# Substitutions in a nanobody designed against Rep50

Target, bacterial Rep50: MSKNKDQRARTWTSVVYPESAPENWREILDGYHVPWVESPLHDKDVNPDGEVKKAHWHIILFFDGKKSFEQVQEITDALNAPIPQKAANAKGLVRYLIHMDNPEKYQYKRDEIVCHCGADIDEYFALSSSSRRVVFGEMVDFIMDSEIDNYADFLLYCRKHSEDEWFDIAVNHNTLAINKLLDAIYQKNNPKNKTKNVSLDEKVSQAKEMKNQGVKLAVIADTLGISRATLYRYLNK

Starting nanobody, numbered sequentially along the chain: QLQLVESGGGLVQAGGSMRLSCAASRNIDNDWTGWHRQAPGKQRELVAKINDDNTYYADSVKGRFTISRDNTKNTVYLQMNSLKVEDTAVYYCAAFDWEDFKEYWGQGTQVTVSS

In silico complex, binder last:
């Protein structure tokens, strides 16, 4: 491909050094009214010889229209930063802010990324549906091996241990299946609570949804307090 | 896997000139590439950088050093003119691969400027 045709892009990156940047560099950048993000302070990165690198922030600017190198260079010059670079792969670049896909490097935390001027980067951390299925299986295995027996405690565990993928799956994707699993564990541990309150129509709906989420039939039957024969009848309704 | 090999360093008198070369093991047209240096007792600092025909120079070398690239040879050059004793350092070639988000470094070459 010709590399010298269109130098304009919507997404640009640079590096900001504390010892070179103006003290108010964030205010300067905010003044351009462009969505942007800053990495954690990279103060633990190492050179090949093992010496710690100069501390720095990575920044990414998300323009609403294409900008030329010269237009973006005006901004980086105001920050006393090196020249900007076009980003062809925004997802990879955003994940690089914390070295997410570089396990050989120091791993910074996602919640230390700071979004400015309305920037939103959540889409760059989303899993594919096939990857969600694998991660959900790991969540189920963990729950079965743990003492966690309710949804609230599981969500708190995810928050406490920064299990952001598990939290997202539990809240946004497999919510019914994970709730029913945890309810069943709780009911097993507290048998006086397991009778009543669920209509036939609710049990049928729950059975079908649990099957769609990939729960094994034996687990579904046990969760709903029904025989395998009754479960077959529910799933065939 | 990118490999970078520097050459051209050595001893030079103040006011003199020297050219450093960095040979890459593959095409680096779309990579961020540049030269860093580390003087004794100091942290490694960016000296010059080239990306898509755009160049950057640290203030301490602006006007004296020129970075250039020969894409047919996968080689980046640093022409250093009007050298000063304070330019004495180990000079490192570096590249950042925007496909795998990894940085690659050479072993470094010593430049010593004597008065």
């Amino acid at each position: 491909m010709s590399k010298n045709k269109d130098q304009r892009a919507r997404t640009w990156t640079s590096v900001v050094y504390p010892e070179s940047a103006p003290e108010n560099w964030r205010e300067i950048l905010d003044g351009y009214h462009v969505p942007w993000v800053e990495s954690p302070l990279h103060d633990k990165d190492v050179n090949p010889d093992g010496e710690v690198k100069k501390a720095h922030w990575h920044i990414i600017l998300f323009f609403d229209g294409k900008k030329s190198f010269e237009q973006v260079q005006e901004i980086t010059d105001a920050l006393n930063a090196p020249i900007p670079q076009k980003a062809a792969n925004a997802k990879g670049l955003v994940r690089y802010l914390i070295h997410m896909d570089n396990p050989e490097k120091y791993q910074y935390k996602r919640d230390e990324i700071v979004c400015h001027c309305g920037a939103d980067i959540d889409e760059y951390f989303a899993l594919s549906s096939s990857s969600r299925r694998v991660v959900f299986g790991e969540m189920v295995d963990f729950i079965m091996d743990s003492e966690i027996d309710n949804y609230a405690d599981f969500l708190l565990y995810c928050r406490k241990h920064s299990e952001d993928e598990w939290f997202d799956i539990a809240v946004n994707h497999n919510t019914l299946a994970i709730n029913k699993l945890l309810d069943a564990i709780y009911q097993k541990n507290n048998p006086k609570n397991k009778t009543k309150n669920v209509s036939l129509d609710e049990k049928v709906s729950q059975a079908k949804e649990m099957k769609n989420q990939g729960v094994k039939l034996a687990v579904i039957a046990d969760t709903l307090g029904i025989s395998r024969a009754t479960l077959y009848r529910y799933l065939n309704k | 896997q990118l490999q970078l090999v520097e050459s051209g360093g050595g001893l030079v008198q103040a006011g003199g000139s020297m050219r450093l070369s960095c040979a890459a093991s593959r095409n680096i047209d779309n990579d961020w590439t540049g030269w860093h240096r580390q003087a004794p007792g100091k942290q490694r600092e960016l000296v010059a950088k080239i990306n898509d025909d755009n160049t950057y120079y640290a203030d301490s070398v602006k006007g004296r050093f020129t970075i250039s690239r020969d894409n047919t040879k996968n080689t980046v050059y640093l022409q250093m003119n009007s050298l000063k004793v304070e330019d004495t350092a180990v000079y490192y070639c570096a590249a950042f691969d925007w496909e795998d988000f990894k940085e690659y470094w050479g072993q470094g070459t010593q430049v010593t400027v004597s008065s």

All structures and effects reported here came from computational prediction, and none was measured.

## CDR3 and CDR2

In step 1, Phe96Lys was predicted to be strongly detrimental to binding. Phe96, in the binder's CDR3, had rested against Tyr96 on a target helix, whereas the lysine variant could not be placed reliably on Rep50. A flexible, charged side chain was probably a poor replacement for a ring beside another ring. The starting design remained the baseline.

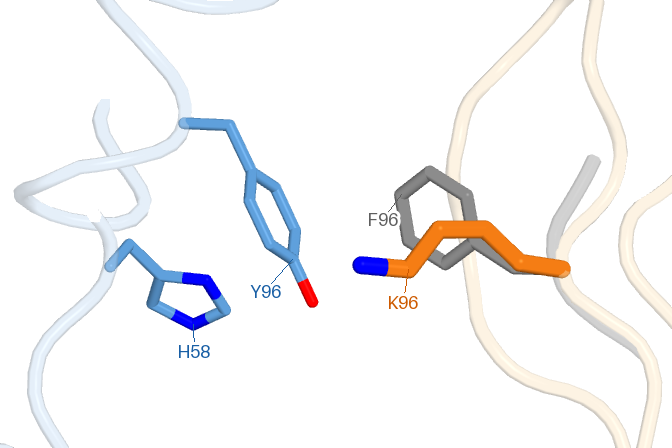
Phe96Lys overlaid on the earlier pose near target His58 and Tyr96, with the old side chain in gray, the new one in orange and target residues in blue. Here and below, any dashes link polar atoms that lie close in one sampled model; the discussion ignores those that don't recur across predictions.

The Asn54Thr/Phe96Arg variant of step 2 was predicted to lose much of its affinity and was dropped. In the baseline, CDR2 residue Asn54 lay against target Phe69 and binder Phe96 against target Tyr96; the variant had no dependable binding mode. A second positive side chain at position 96 may have repeated the problem of lysine, although the branched threonine could also have contributed.

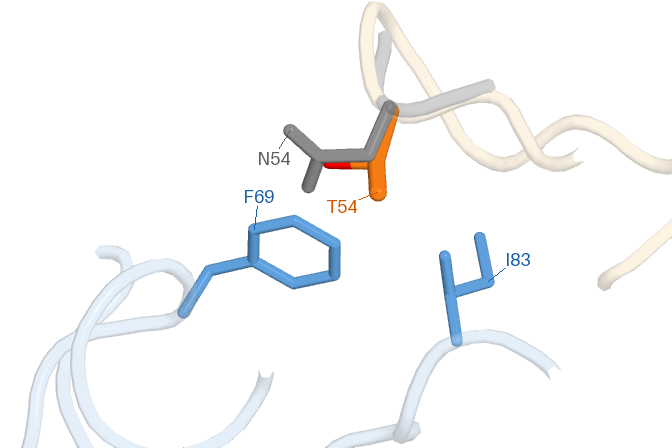
Asn54Thr overlaid on the earlier pose, with target Phe69 and Ile83.

With Asp53Gly installed in step 3, the nanobody was modelled as a superior binder and became the baseline. Neither residue at this CDR2 position made a lasting contact with Rep50, so contacts did not explain the gain. Glycine may have eased the turn of the loop, or the removal of a negative charge may have helped.

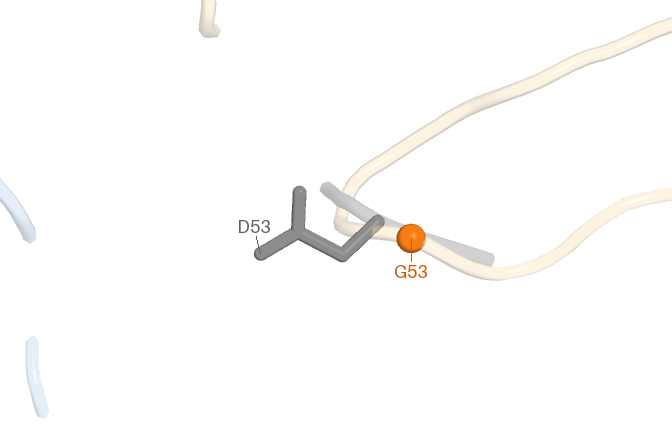
Asp53Gly, with no target residue near enough to be drawn.

As far as predicted binding went, the step 4 pair Lys49Arg and Phe101Trp was highly detrimental and was not kept. Binder Lys49 had leaned on target Ile83 and hydrogen-bonded to its backbone. Binder Phe101 had nestled among target Asn89, Gly92, Leu93 and Tyr96, with a backbone hydrogen bond to target Asn102. The variant's placement was uncertain. Both substitutions added bulk while preserving chemical character, so crowding at either site was a plausible cause.

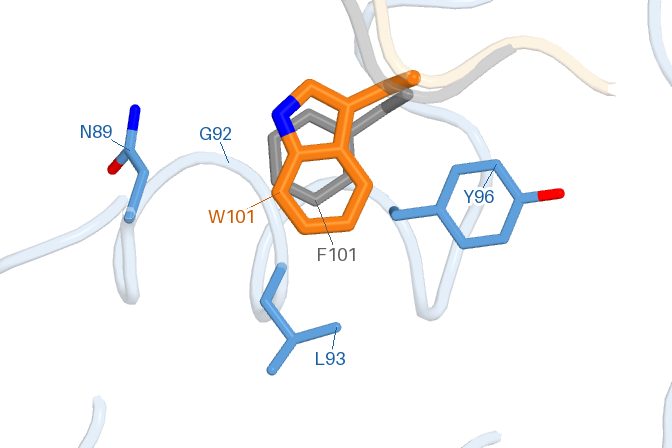
Phe101Trp beside target Asn89, Gly92, Leu93 and Tyr96.

## Around target Gln85 and Ile83

In step 5, the Trp32Thr/Trp98Tyr variant was predicted to gain affinity, and both substitutions entered the baseline. In CDR1, Trp32 had simply lain against target Gln85, whereas Thr32 formed a hydrogen bond to it, a natural pairing of hydroxyl and amide. In CDR3, Tyr98 kept the tryptophan's contacts with target Thr13 and Gln85 and also reached target Leu93. This step alone could not apportion the benefit.

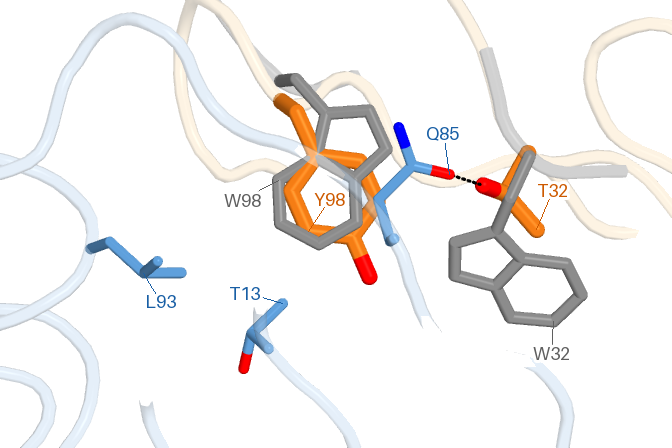
Trp98Tyr and Trp32Thr with target Thr13, Gln85 and Leu93.

With Asn51Gly in place in step 6, the nanobody was expected to be a far inferior binder, and the baseline stood. Asn51 in CDR2 had both touched and hydrogen-bonded to target Gln85. Glycine only grazed target Ile83, and the binder shifted on Rep50. The asparagine amide, which can donate and accept hydrogen bonds, probably helped hold CDR2 in register.

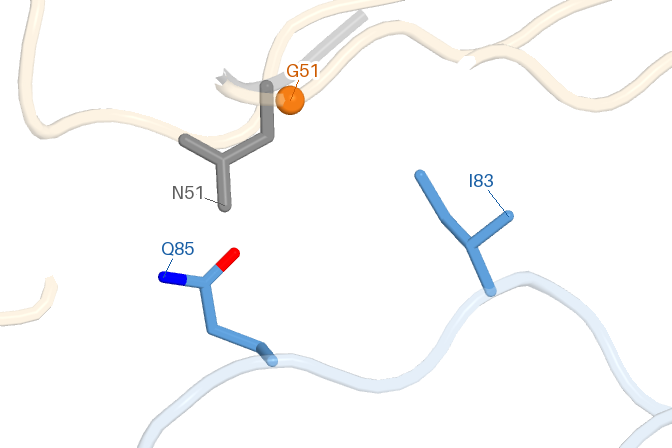
Asn51Gly with target Ile83 and Gln85.

For binding to Rep50, Asn51Ser with Tyr56Val in step 7 was computed to be very harmful, and neither was retained. The baseline had binder Asn51 bonded to target Gln85 and the ring of CDR2 residue Tyr56 laid across target Pro82 and Ile83. No trustworthy complex emerged for the variant. Serine may have been too short to reach the glutamine, and valine too small to cover the nonpolar loop residues, but their effects were not separated.

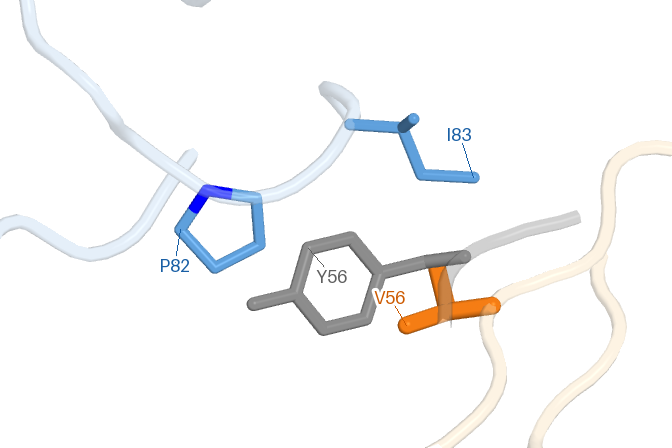
Tyr56Val with target Pro82 and Ile83.

## The target helices and the CDR2 contacts

The Phe101Ala variant of step 8 was predicted to lose affinity sharply and was set aside. Alanine preserved the backbone hydrogen bond to target Asn102 and still met target Gly92 and Tyr96, but no longer reached Asn89 or Leu93. The backbone bond was apparently insufficient by itself. A glycine leaves a hollow on a helix surface, and the phenyl ring probably filled the one at target Gly92 as a methyl group could not.

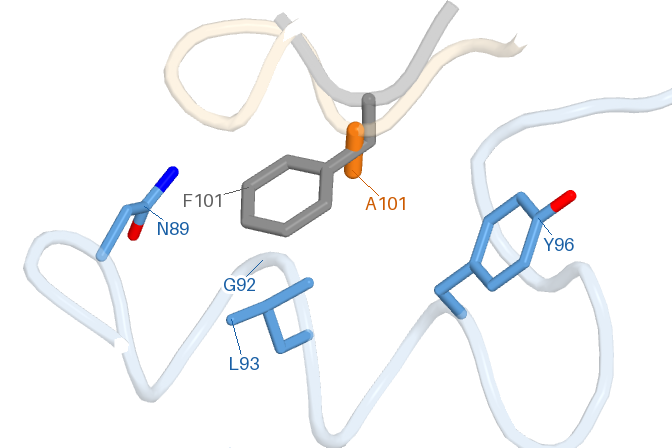
Phe101Ala with target Asn89, Gly92, Leu93 and Tyr96.

Carrying Asn54Ile in step 9, the nanobody was modelled as a much poorer binder, leaving the baseline unchanged. Binder Asn54 had sat against Phe69 on a target helix, and the variant found no convincing orientation. Although a hydrophobic residue might seem a good partner for phenylalanine, branched isoleucine may have been unable to adopt a loop conformation open to asparagine.

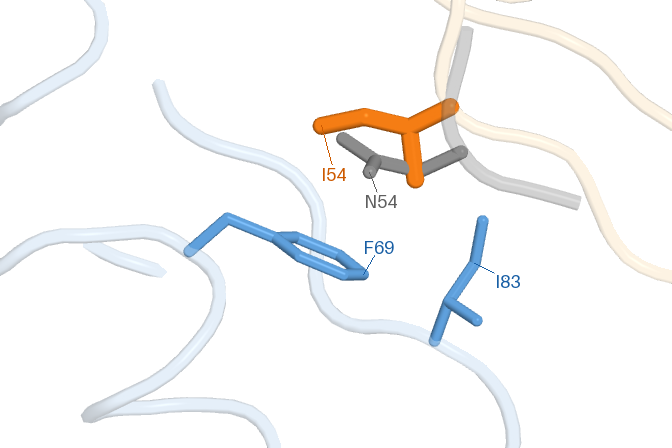
Asn54Ile with target Phe69 and Ile83.

In terms of predicted binding, Asn51Ser with Thr55Met in step 10 was severely detrimental and was discarded. Binder Ser51 only brushed target Gln85 and Lys86, without the asparagine's hydrogen bond, and Met55 in CDR2 gave up the threonine's faint contact with target Ile83. The binder also moved, as it had with Asn51Gly. That resemblance suggested the lost bond as a cause, without excluding a role for methionine.

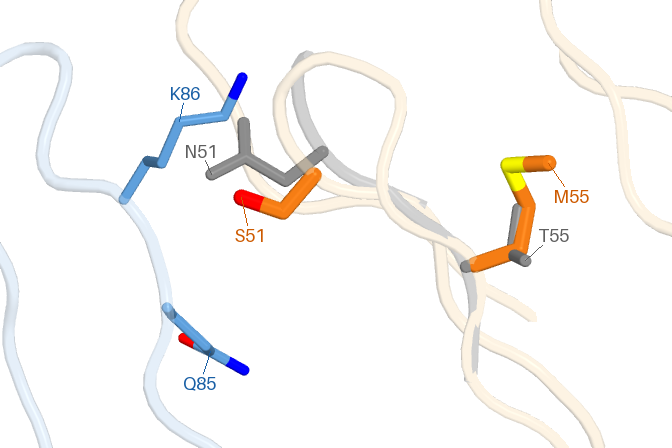
Asn51Ser and Thr55Met near target Gln85 and Lys86, with the old binder overlaid on the new pose.

## The aromatic residues of CDR3

The Tyr98Trp variant of step 11 was predicted to gain affinity and became the baseline. The restored tryptophan lay against target Thr13 and Gln85 but lacked the tyrosine's contact with target Leu93, so its broader ring may have mattered more than the number of residues touched. This design differed from that of step 3 only by Trp32Thr, which identified the threonine as the source of the improvement in step 5.

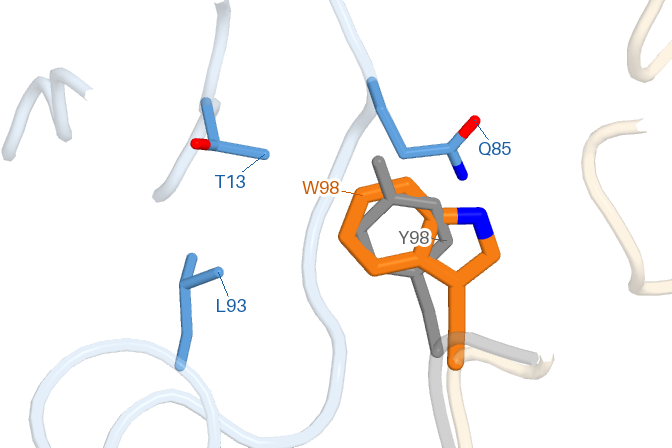
Tyr98Trp with target Thr13, Gln85 and Leu93.

With Thr32Tyr and Phe101Tyr installed in step 12, the nanobody was expected to be a markedly inferior binder and was not carried forward. Binder Tyr32 traded the hydrogen bond to target Gln85 for one to the backbone of target Ile83, and pressed against both residues. Binder Tyr101 now hydrogen-bonded to the backbone of target Asn89 instead of packing there, keeping its other contacts, while binder Trp98 reached target Leu93. The new contacts did not account for the decline; renewed bulk at position 32 or a partly buried hydroxyl at 101 might have.

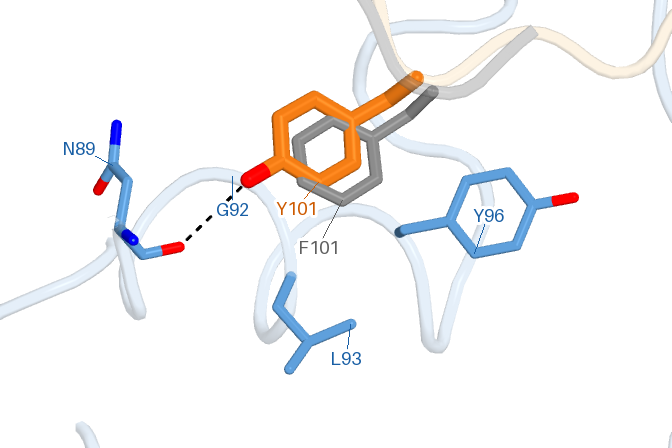
Phe101Tyr with target Asn89, Gly92, Leu93 and Tyr96.

Where binding was concerned, Phe96Ala in step 13 was computed to be highly detrimental, and Phe96 was kept. Without the ring that had met target Tyr96, the binder could not be positioned with confidence. Because small, neutral alanine failed as lysine had, loss of aromatic packing explained this position better than charge alone.

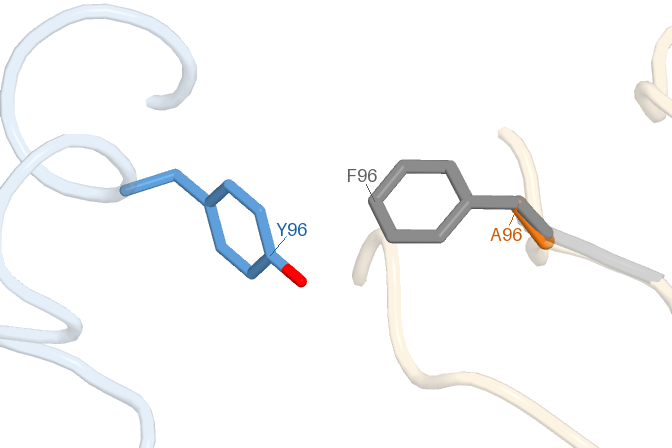
Phe96Ala overlaid on the earlier pose, with target Tyr96.

In step 14, the Thr55Tyr/Phe101Ile variant was predicted to suffer a large loss of affinity and was rejected. Binder Tyr55 skimmed target Ile83 much as threonine had, and Ile101 retained all the phenylalanine's partners. Binder Trp98 even added contact with target Leu93, and binder Glu99 a backbone hydrogen bond to target Asn89. The contacts thus offered no explanation. A flat ring may have fitted the helix better than a branched chain, but Tyr55 could equally have been at fault.

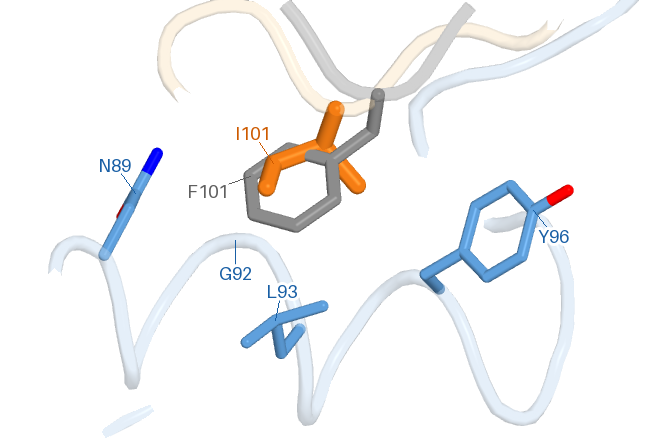
Phe101Ile with target Asn89, Gly92, Leu93 and Tyr96.

## The target loop at Pro82 and Ile83

With Thr32Ser and Tyr56Ala in step 15, the nanobody was modelled as an inferior binder, and the baseline held. Binder Ser32 maintained the hydrogen bond to target Gln85, against which binder Asn51 now also packed. Binder Ala56 touched target Ile83 but no longer Pro82. Farther away, binder Gln43 lost its hydrogen bond to the backbone of target Val52, and salt bridges from binder Arg44 to target Asp49 and binder Glu103 to target Lys105 disappeared. The pair may have subtly changed how the whole binder was seated.

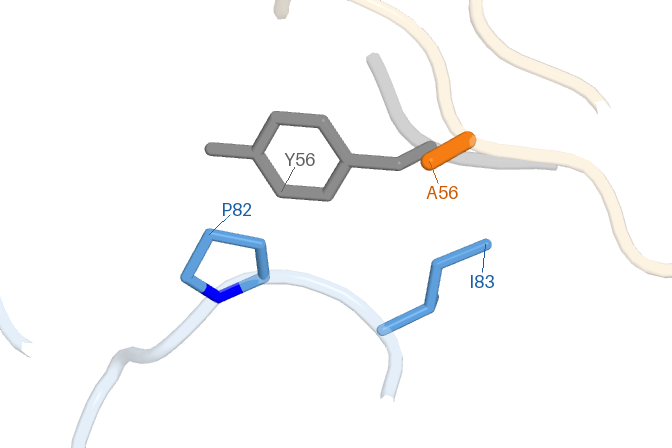
Tyr56Ala with target Pro82 and Ile83.

As for step 16, Lys49Tyr was predicted to be very damaging to binding and was not adopted. In this baseline, CDR2 residue Lys49 made only glancing contact with target Pro82 and Ile83, yet the tyrosine variant gave no reliable complex. The site possibly had room for a slender, flexible chain but not a rigid ring.

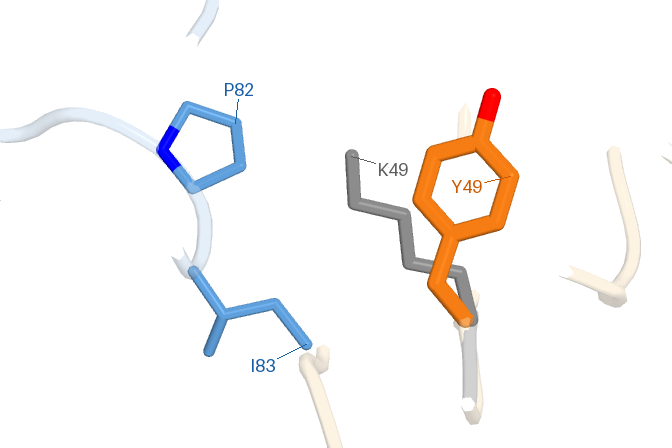
Lys49Tyr overlaid on the earlier pose, with target Pro82 and Ile83.

The Tyr56His variant of step 17 was expected to lose a great deal of affinity and was dropped. Histidine still lay against target Pro82 and Ile83, but the salt bridges from binder Arg44 to target Asp49 and binder Glu103 to target Lys105 were again lost. Its more polar ring may have suited this nonpolar patch poorly. Size alone was an unlikely cause, since the variant containing Ala56 had declined less.

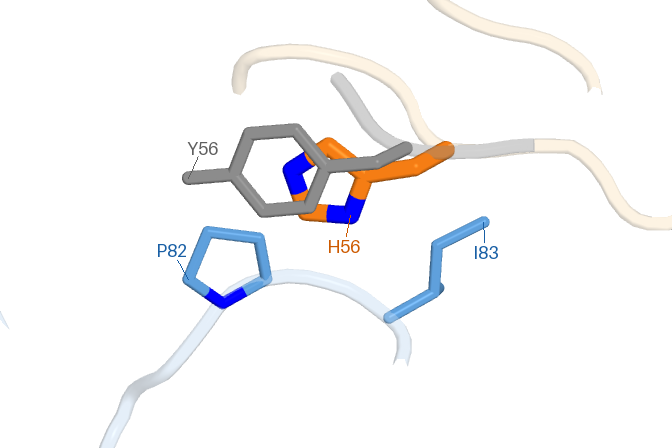
Tyr56His with target Pro82 and Ile83.

## The whole interface

The best design was that of step 11, which differed from the start by Trp32Thr and Asp53Gly and was predicted to bind far better.

Its sequence: QLQLVESGGGLVQAGGSMRLSCAASRNIDNDTTGWHRQAPGKQRELVAKINDGNTYYADSVKGRFTISRDNTKNTVYLQMNSLKVEDTAVYYCAAFDWEDFKEYWGQGTQVTVSS

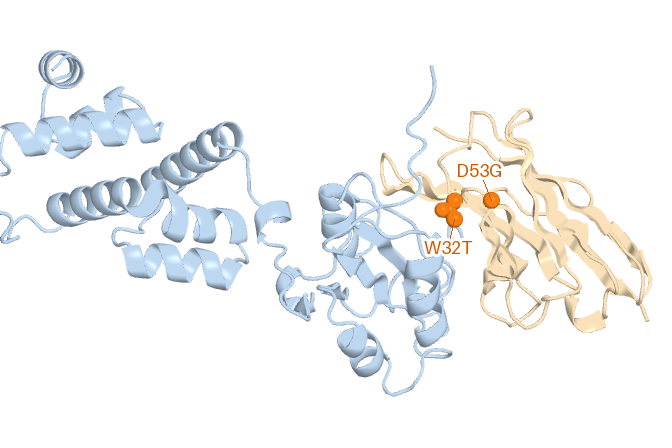
The final complex, with Rep50 in pale blue, the binder in pale orange and the Trp32Thr and Asp53Gly sites as orange spheres.

The predictions favored a binder with aromatic side chains in CDR3: Phe96 against target Tyr96, Phe101 over the helix at target Gly92 and Leu93, and tryptophan in preference to tyrosine at 98, beside target Thr13 and Gln85. Target Gln85 was best served by compact hydrogen-bonding partners, binder Thr32 and Asn51. Elsewhere in CDR2, the preferred residues were Tyr56 across target Pro82 and Ile83, Asn54 beside target Phe69, and glycine at the noncontacting position 53.

Binder framework residues Gln38, Gln43, Arg44 and Trp105 engaged the target loop from Asn47 to Lys54, and binder Glu103 formed salt bridges with target Lys53 and Lys105, although none of these positions was varied.

The predictions argued against removing the rings at binder positions 96 and 101, shortening Asn51, or introducing isoleucine at 54, tyrosine at 49 or histidine at 56. Even conservative replacements of Phe101 appeared only in much poorer variants, though always alongside a second substitution, and added contacts were no guarantee of stronger predicted binding.